Interviewer: A lone tryptophan sits among arginines at this site on a RAMA domain-containing protein from Streptomyces sp. ADI95-16.

The target sequence is: MAGHAITVDDEVFERLQREAQPLVDTPNSVLRRILNMDGPSGGGQRRRKPSLAPLLAKGLVSPGQRLTWQRRHLGVTYAAQVTEEGRLRLEDGAVCDSPSGACEAAARCKINGWDVWCTDDGTPLADLRARV

The starting minibinder, 93 residues long, is: LRRVARLYEEVAEGKRFAERVISTFPMSPERRARLEHYVASFEQLMADLLAMAASGRVDERKFRDYSITNKEVTSDVEHEQSEILAALAAANQ

The predicted pose of the binder on its target:
Amino acid sequence: MAGHAITVDDEVFERLQREAQPLVDTPNSVLRRILNMDGPSGGGQRRRKPSLAPLLAKGLVSPGQRLTWQRRHLGVTYAAQVTEEGRLRLEDGAVCDSPSGACEAAARCKINGWDVWCTDDGTPLADLRARV
Amino acid sequence: LRRVARLYEEVAEGKRFAERVISTFPMSPERRARLEHYVASFEQLMADLLAMAASGRVDERKFRDYSITNKEVTSDVEHEQSEILAALAAANQ
């Protein structure tokens, strides 16, 4: 397996040492973690676990179920559907692994998606999660 | 009671932050209008929280909605600031 060598200054090296867990990390594993490269990878098919899967398992949501997020200060509402795997499919077709990822994808808004995505009767996903 | 006052102070801080962005940086008229709308949104939240405090009751659903709105508006202001700083950095190149 081919590797690459890089030269880093002392400050970068010390930062890597602070991030490393002894006997657990290699330099490569630390860099992958810092660069956020260990997310859903592996041919693009090893995605993060579907956040809504536990809710599906308990019957608290169903595949195809509509979720909405109303942004009151902007006067807009976003919609998504629960997928069969427990992800959120946005109106533009994007499929998100988590409610917070759906907020980022839909609106570039960094917020806890469990608090803002709601069922048609206005129940936040966080309230459903509490029943699992 | 204490929670309402705490959220009011957080919203007031968010408003001051947005006002500082508006007063500190040049920006397009469209971005300025969005930021001014966000300031108005913080002002509305402050008014709503004062009304809740005056009522002497904490409506938990409304309180949660106000807390969420504060976080959403704050995120939008932070996004605008990030865009402004990126634009200024590009202009210096």
């Amino acid at each position: 397996m081919a590797g690459h060598a890089i030269t880093v200054d002392d400050e970068v090296f010390e930062r890597l040492q602070r991030e490393a867990q002894p006997l657990v990390d290699t330099p490569n594993s630390v860099l992958r973690r810092i660069l956020n490269m260990d997310g859903p990878s592996g041919g693009g098919q090893r995605r993060r676990k579907p956040s809504l899967a536990p809710l599906l398992a308990k019957g608290l949501v169903s595949p195809g179920q509509r979720l909405t997020w109303q942004r009151r200060h902007l006067g807009v509402t976003y919609a998504a559907q629960v997928t069969e795997e427990g992800r959120l499919r946005l109106e533009d077709g994007a499929v998100c692994d988590s409610p917070s990822g759906a907020c980022e994808a839909a609106a570039r808004c960094k917020i806890n998606g469990w608090d803002v995505w709601c069922t048609d009767d206005g129940t936040p996903l966080a309230d459903l999660r509490a029943r699992v | 009671l204490r929670r309402v006052a705490r959220l009011y102070e957080e919203v007031a801080e968010g408003k001051r932050f947005a006002e500082r962005v508006i007063s500190t940086f040049p920006m397009s008229p469209e971005r300025r209008a969005r930021l001014e709308h966000y300031v108005a949104s913080f002002e509305q939240l402050m008014a709503d929280l004062l009304a809740m405090a005056a009522s002497g009751r904490v409506d938990e659903r409304k309180f949660r909605d106000y807390s969420i709105t504060n976080k959403e508006v704050t995120s939008d202001v932070e996004h605008e600031q990030s865009e402004i700083l990126a634009a200024l950095a590009a202009a210096n190149q």

How do they meet?

Designer: That tryptophan, target W69, hydrogen-bonds with E72 on the binder's third helix, which supplies most of the contacts. The second helix reaches target H73. All structures and outcomes here are computed, with no measurement behind them. Each step is compared with the parent sequence, the best design up to that point.

Interviewer: What does H37F/A40G/L88V do?

Designer: Predicted binding is essentially unchanged, so the parent sequence stays. On the binder's second helix, H37 hydrogen-bonds to the backbone of target H73, whereas phenylalanine only grazes H73 and L74. The other two positions have no stable contact. That hydrogen bond seems dispensable.

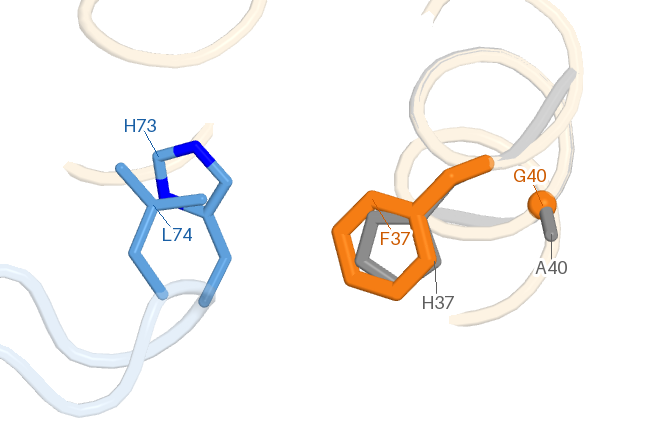
H37F/A40G with target H73 and L74; old side chains are gray, new ones orange and target residues blue. These views use one predicted model apiece and draw its polar contacts as dashes; the description keeps to bonds found in a majority of the models.

Interviewer: What about P26N/H79L?

Designer: The predicted effect is strongly positive, and this becomes the parent sequence. Binder loop position 26 makes no steady contact, while third-helix position 79 rests against target R108 before and after. Leucine may better suit the arginine's hydrocarbon stretch, though neither mutation is tested alone.

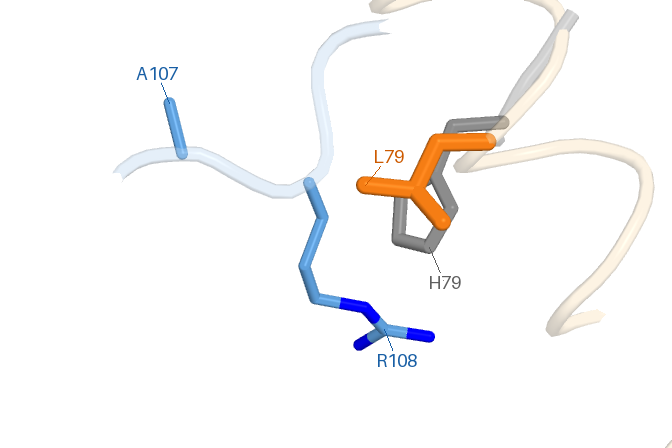
H79L with target A107 and R108.

Interviewer: And H37R/S41D/L79Q?

Designer: It scores far below the parent sequence. Binder Q79 only brushes target R108, R37 loses the bond to target H73, and position 41 remains marginal. Poorer packing at 79 is a plausible contributor.

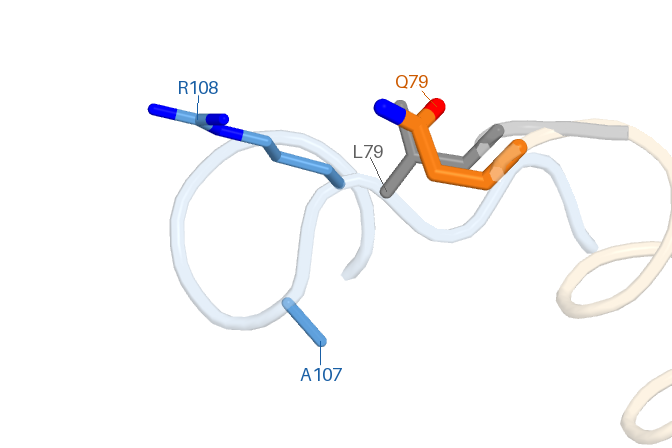
L79Q with target A107 and R108.

Interviewer: How does D65E/T69N/E83Q fare?

Designer: Predicted binding is reduced. Along the binder's third helix, E65 gains a salt bridge to target R72, position 69 still skims target H73, and uncharged Q83 gives up the bridge to target R108. The lost charge pair may matter more than the new one.

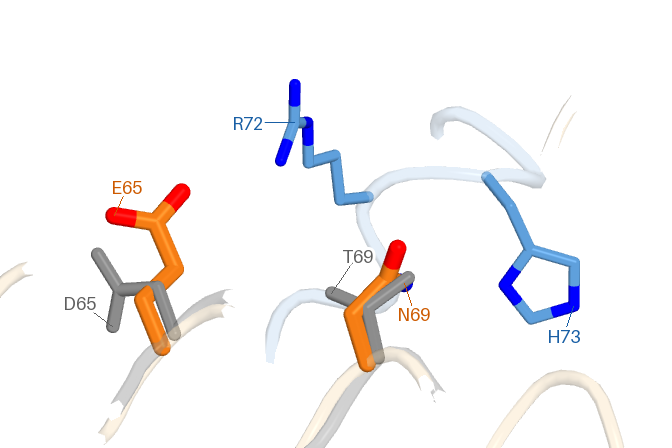
D65E/T69N with target R72 and H73.

Interviewer: What happens with Y38E/D65G/E72K?

Designer: The predicted effect is strongly negative, and no reliable complex emerges. Binder Y38 and D65 make only light contact in the parent sequence, but E72 engages target W69, I111 and R71. A lysine there would probably repel R71.

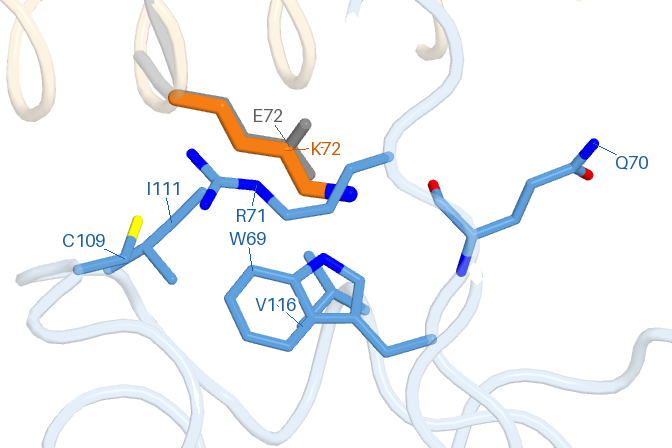
E72K overlaid on the parent pose, with target W69, R71 and I111.

Interviewer: And R64H/T69M/E83T?

Designer: It is predicted to be deleterious. Binder M69 now lies against target R72 and H73, but H64 lets go of target D115 and P124, and T83 loses target R108. Added packing mid-helix apparently cannot offset losses on either side.

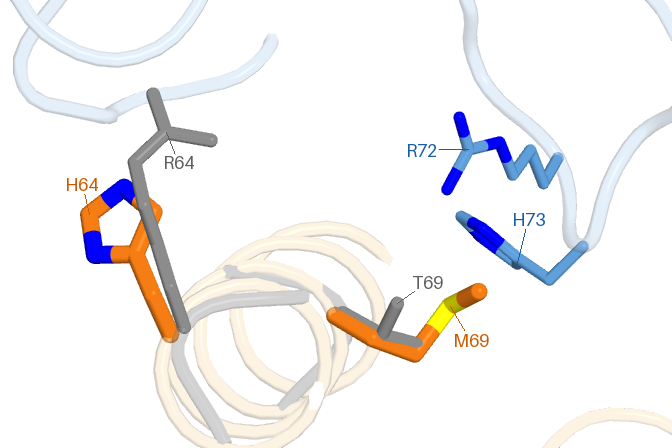
T69M/R64H with target R72 and H73.

Interviewer: What comes of H37A/L45D/L79I?

Designer: It is predicted to be neutral and is not kept. Binder A37 loses the bond to target H73, while second-helix D45 gains a salt bridge to target R72. Isoleucine preserves the packing against target R108, suggesting it can stand in for leucine.

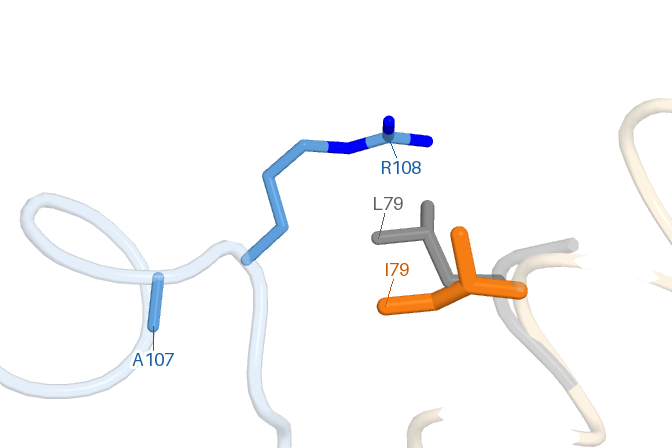
L79I with target A107 and R108.

Interviewer: How about T69D/E72V?

Designer: Predicted binding is sharply reduced. Binder D69 pairs with target R72, and V72 touches target H73 and I111. However, valine can neither hydrogen-bond to target W69 nor pair with target R71, which likely outweighs the gain.

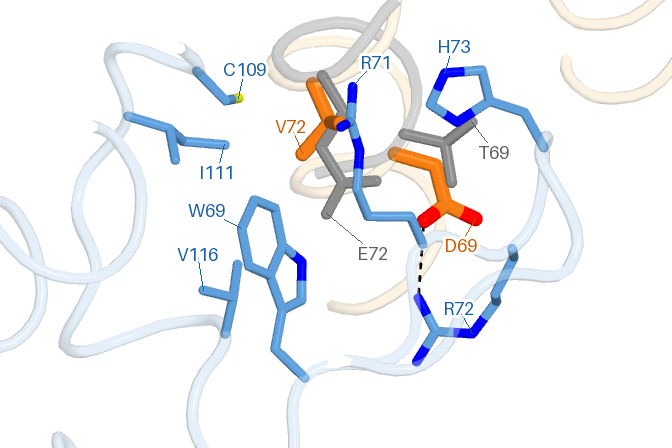
E72V/T69D with target W69, R71, R72, H73 and I111.

Interviewer: And E72D/D76E/E83Q?

Designer: That scores far below the parent sequence, with no dependable pose. Binder E72 and D76 both pair with target R71 beforehand. Their replacements keep the charge but alter the reach, so length may matter, although Q83 also removes the charge facing target R108.

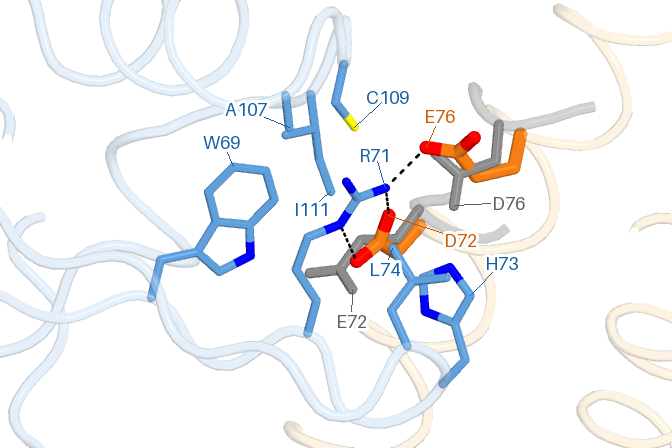
E72D/D76E with target W69, R71 and H73.

Interviewer: What does Y38L/E72S/S75K do?

Designer: Its predicted effect is negative. Binder S72 hydrogen-bonds to target R71 but no longer reaches W69 or I111. Binder K75 leans on target C109 and K110, replacing serine's bond to the K110 backbone, and L38 stays peripheral. The new contacts seem poor substitutes.

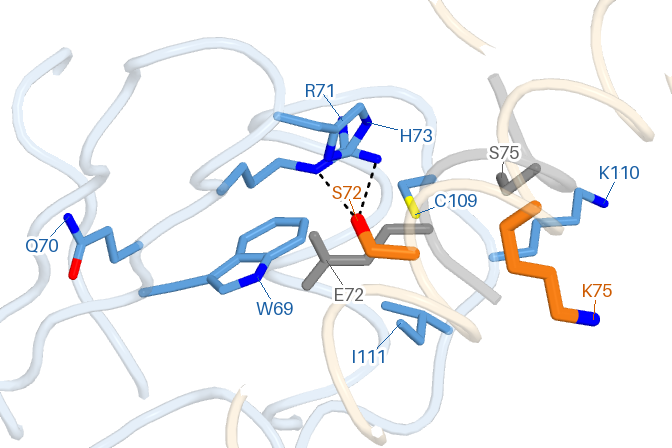
E72S/S75K with target W69, R71, C109 and K110.

Interviewer: And L45Q/S75D/D76Q?

Designer: It is predicted to be highly deleterious, leaving the binder's placement uncertain. In the parent sequence, L45 has no stable contact, S75 bonds to the backbone of target K110, and D76 pairs with target R71. Disturbing either polar interaction could be responsible.

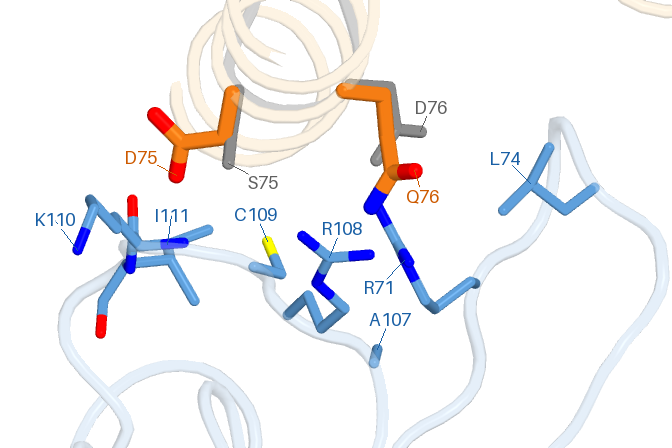
D76Q/S75D overlaid on the parent pose, with target R71 and K110.

Interviewer: Where does R64K/E72Q land?

Designer: It scores below the parent sequence. Binder Q72 keeps its contacts with target W69 and I111, but the salt bridge to R71 becomes a hydrogen bond. Binder K64 loses arginine's bond to the target D115 backbone and its packing against P124. Either loss could count.

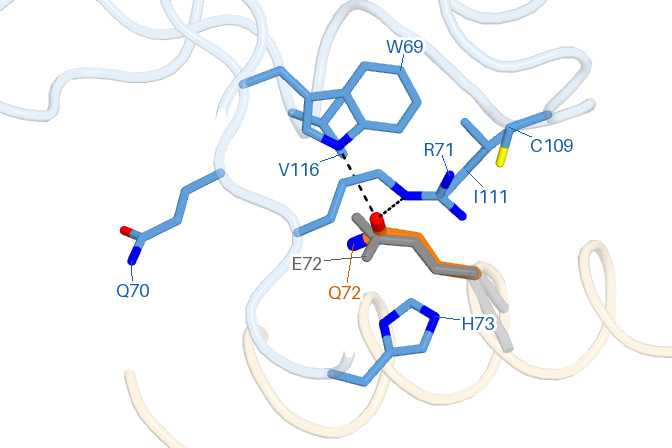
E72Q with target W69, R71 and I111.

Interviewer: And Y38F/R64Q/E72Q?

Designer: Predicted binding is reduced. Second-helix F38 settles against target H73 and L74, but binder Q64 has no lasting contact, and Q72 again lacks the charge for target R71. The extra packing appears insufficient to compensate.

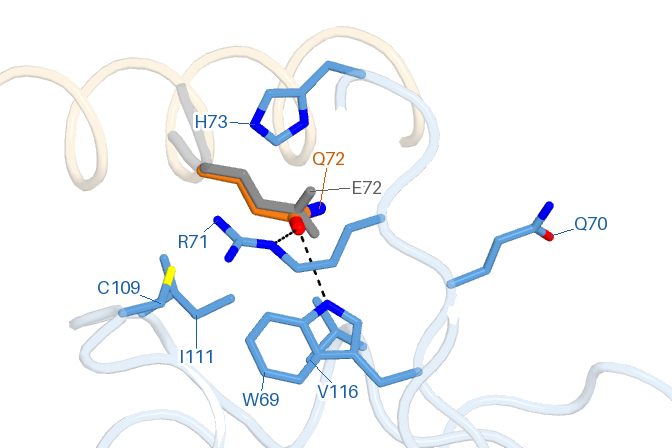
E72Q with target W69, R71, H73 and I111.

Interviewer: What about R64E/L79F?

Designer: The predicted effect is strongly negative. Binder E64 loses target D115 and P124, perhaps because the two acids repel. Binder F79 still lies against target R108, but binder E83 loses its bridge to that arginine, possibly through crowding by the ring.

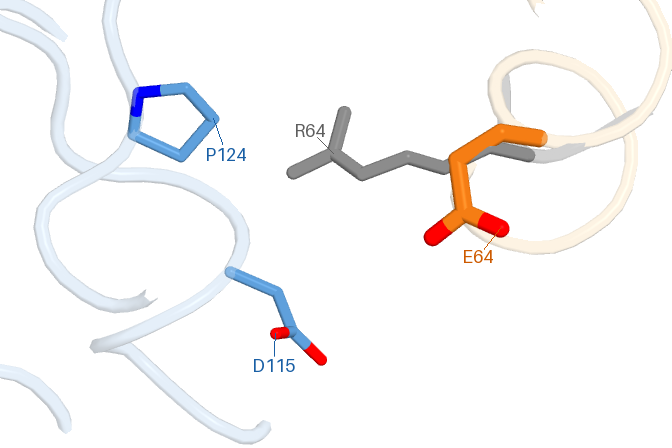
R64E with target D115 and P124.

Interviewer: How does L45I/K71I/E72K fare?

Designer: Predicted binding is greatly reduced, and no trustworthy pose remains. Binder position 45 has no steady contact to lose, but K71 normally rests on target I111. As before, E72K would put a positive charge by target R71, making it the likeliest cause.

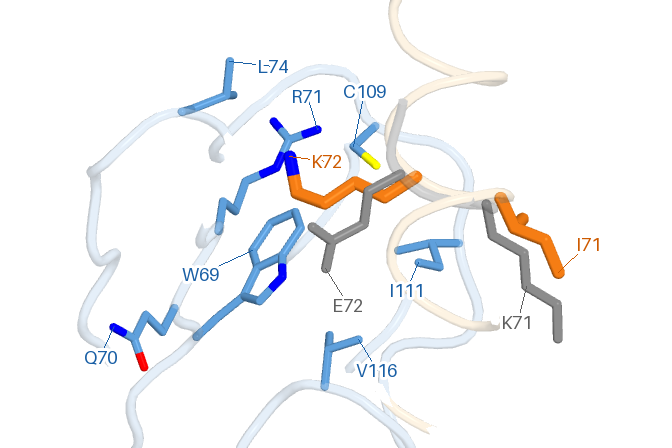
E72K/K71I overlaid on the parent pose, with target W69, R71 and I111.

Interviewer: And L1M/E13A/K15R?

Designer: Predicted binding is improved, and all three mutations join the parent sequence. They sit at the binder's N-terminus and in its first helix, without stable target contact before or after, so the contacts do not explain the gain.

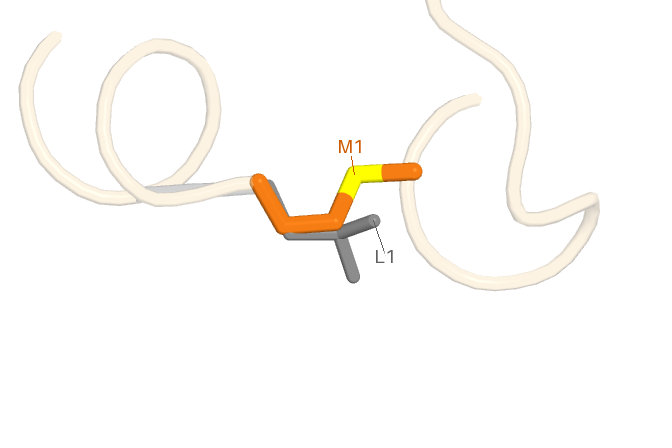
L1M, with no target residue near enough to draw.

Interviewer: What happens with H37N/S41A/E83N?

Designer: It scores below the new parent sequence. Binder N37 loses the bond to target H73, A41 remains marginal, and N83 merely grazes target R108. Binder E72 also loosens from target W69 and R71. Since position 37 tolerates some other changes, the lost charge at 83 is the stronger suspect.

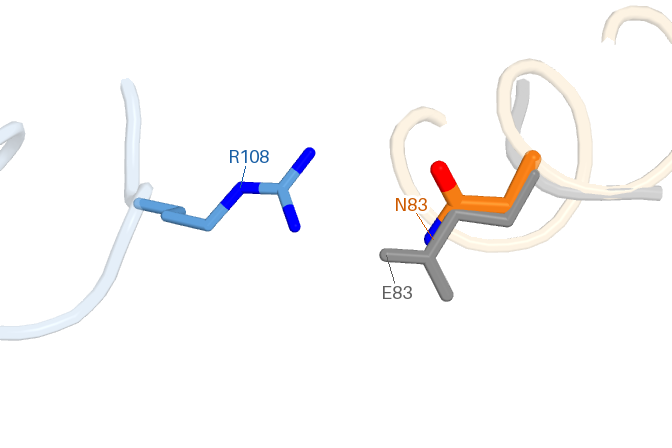
E83N with target R108.

Interviewer: And S41A/D65N/Y66L?

Designer: It is predicted to be neutral, so the parent sequence stands. Binder N65 trades a salt bridge for packing against target R72, A41 still skims target H73, and position 66 has no steady contact. Binder E72 loses its bridge to target R71 too, so that bridge alone seems not to be decisive.

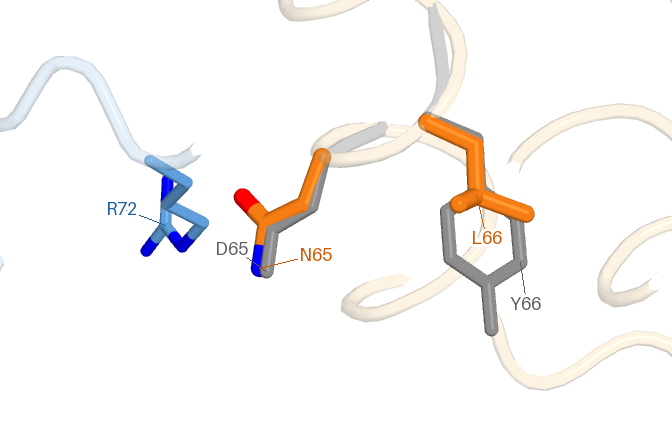
D65N/Y66L with target R72.

Interviewer: Which design is best overall?

Designer: The one carrying L1M/E13A/K15R/P26N/H79L, which scores far above the start and has a confidently predicted interface.

Its sequence is: MRRVARLYEEVAAGRRFAERVISTFNMSPERRARLEHYVASFEQLMADLLAMAASGRVDERKFRDYSITNKEVTSDVELEQSEILAALAAANQ

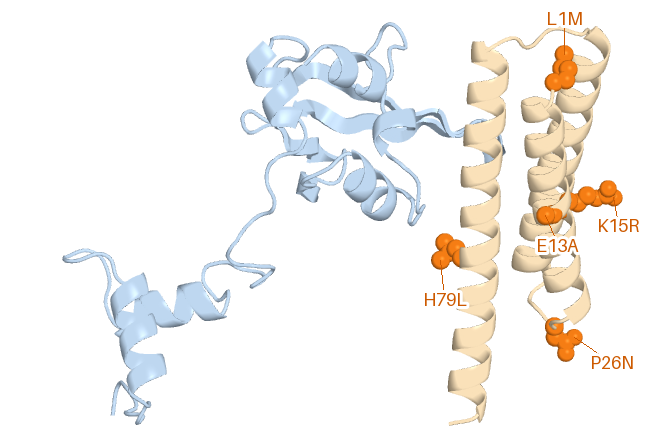
The final complex, with the target pale blue, the binder pale orange and mutated side chains as orange spheres.

Interviewer: So what does this target want from a binder?

Designer: The predictions favor a helix that presents acids to the target's arginines. Keep glutamate at binder position 72, against target W69, R71 and I111; every variant replacing it scores lower. Keep binder D76 for target R71, and S75 for the target K110 backbone. At target R108, they favor an aliphatic side chain, leucine or isoleucine, at binder position 79, together with E83. At the other end, they favor binder R64 near target D115 and P124.

Binder positions 37, 41 and 65 look more tolerant, and extra contacts with target R72 bring no net predicted gain in these combinations. Avoid lysine at binder position 72, an acid at 64, glutamine or a bulky ring at 79, loss of charge at 76 or 83, and changes in the length of the central acids. Because the mutations come in groups, each of these preferences remains an inference.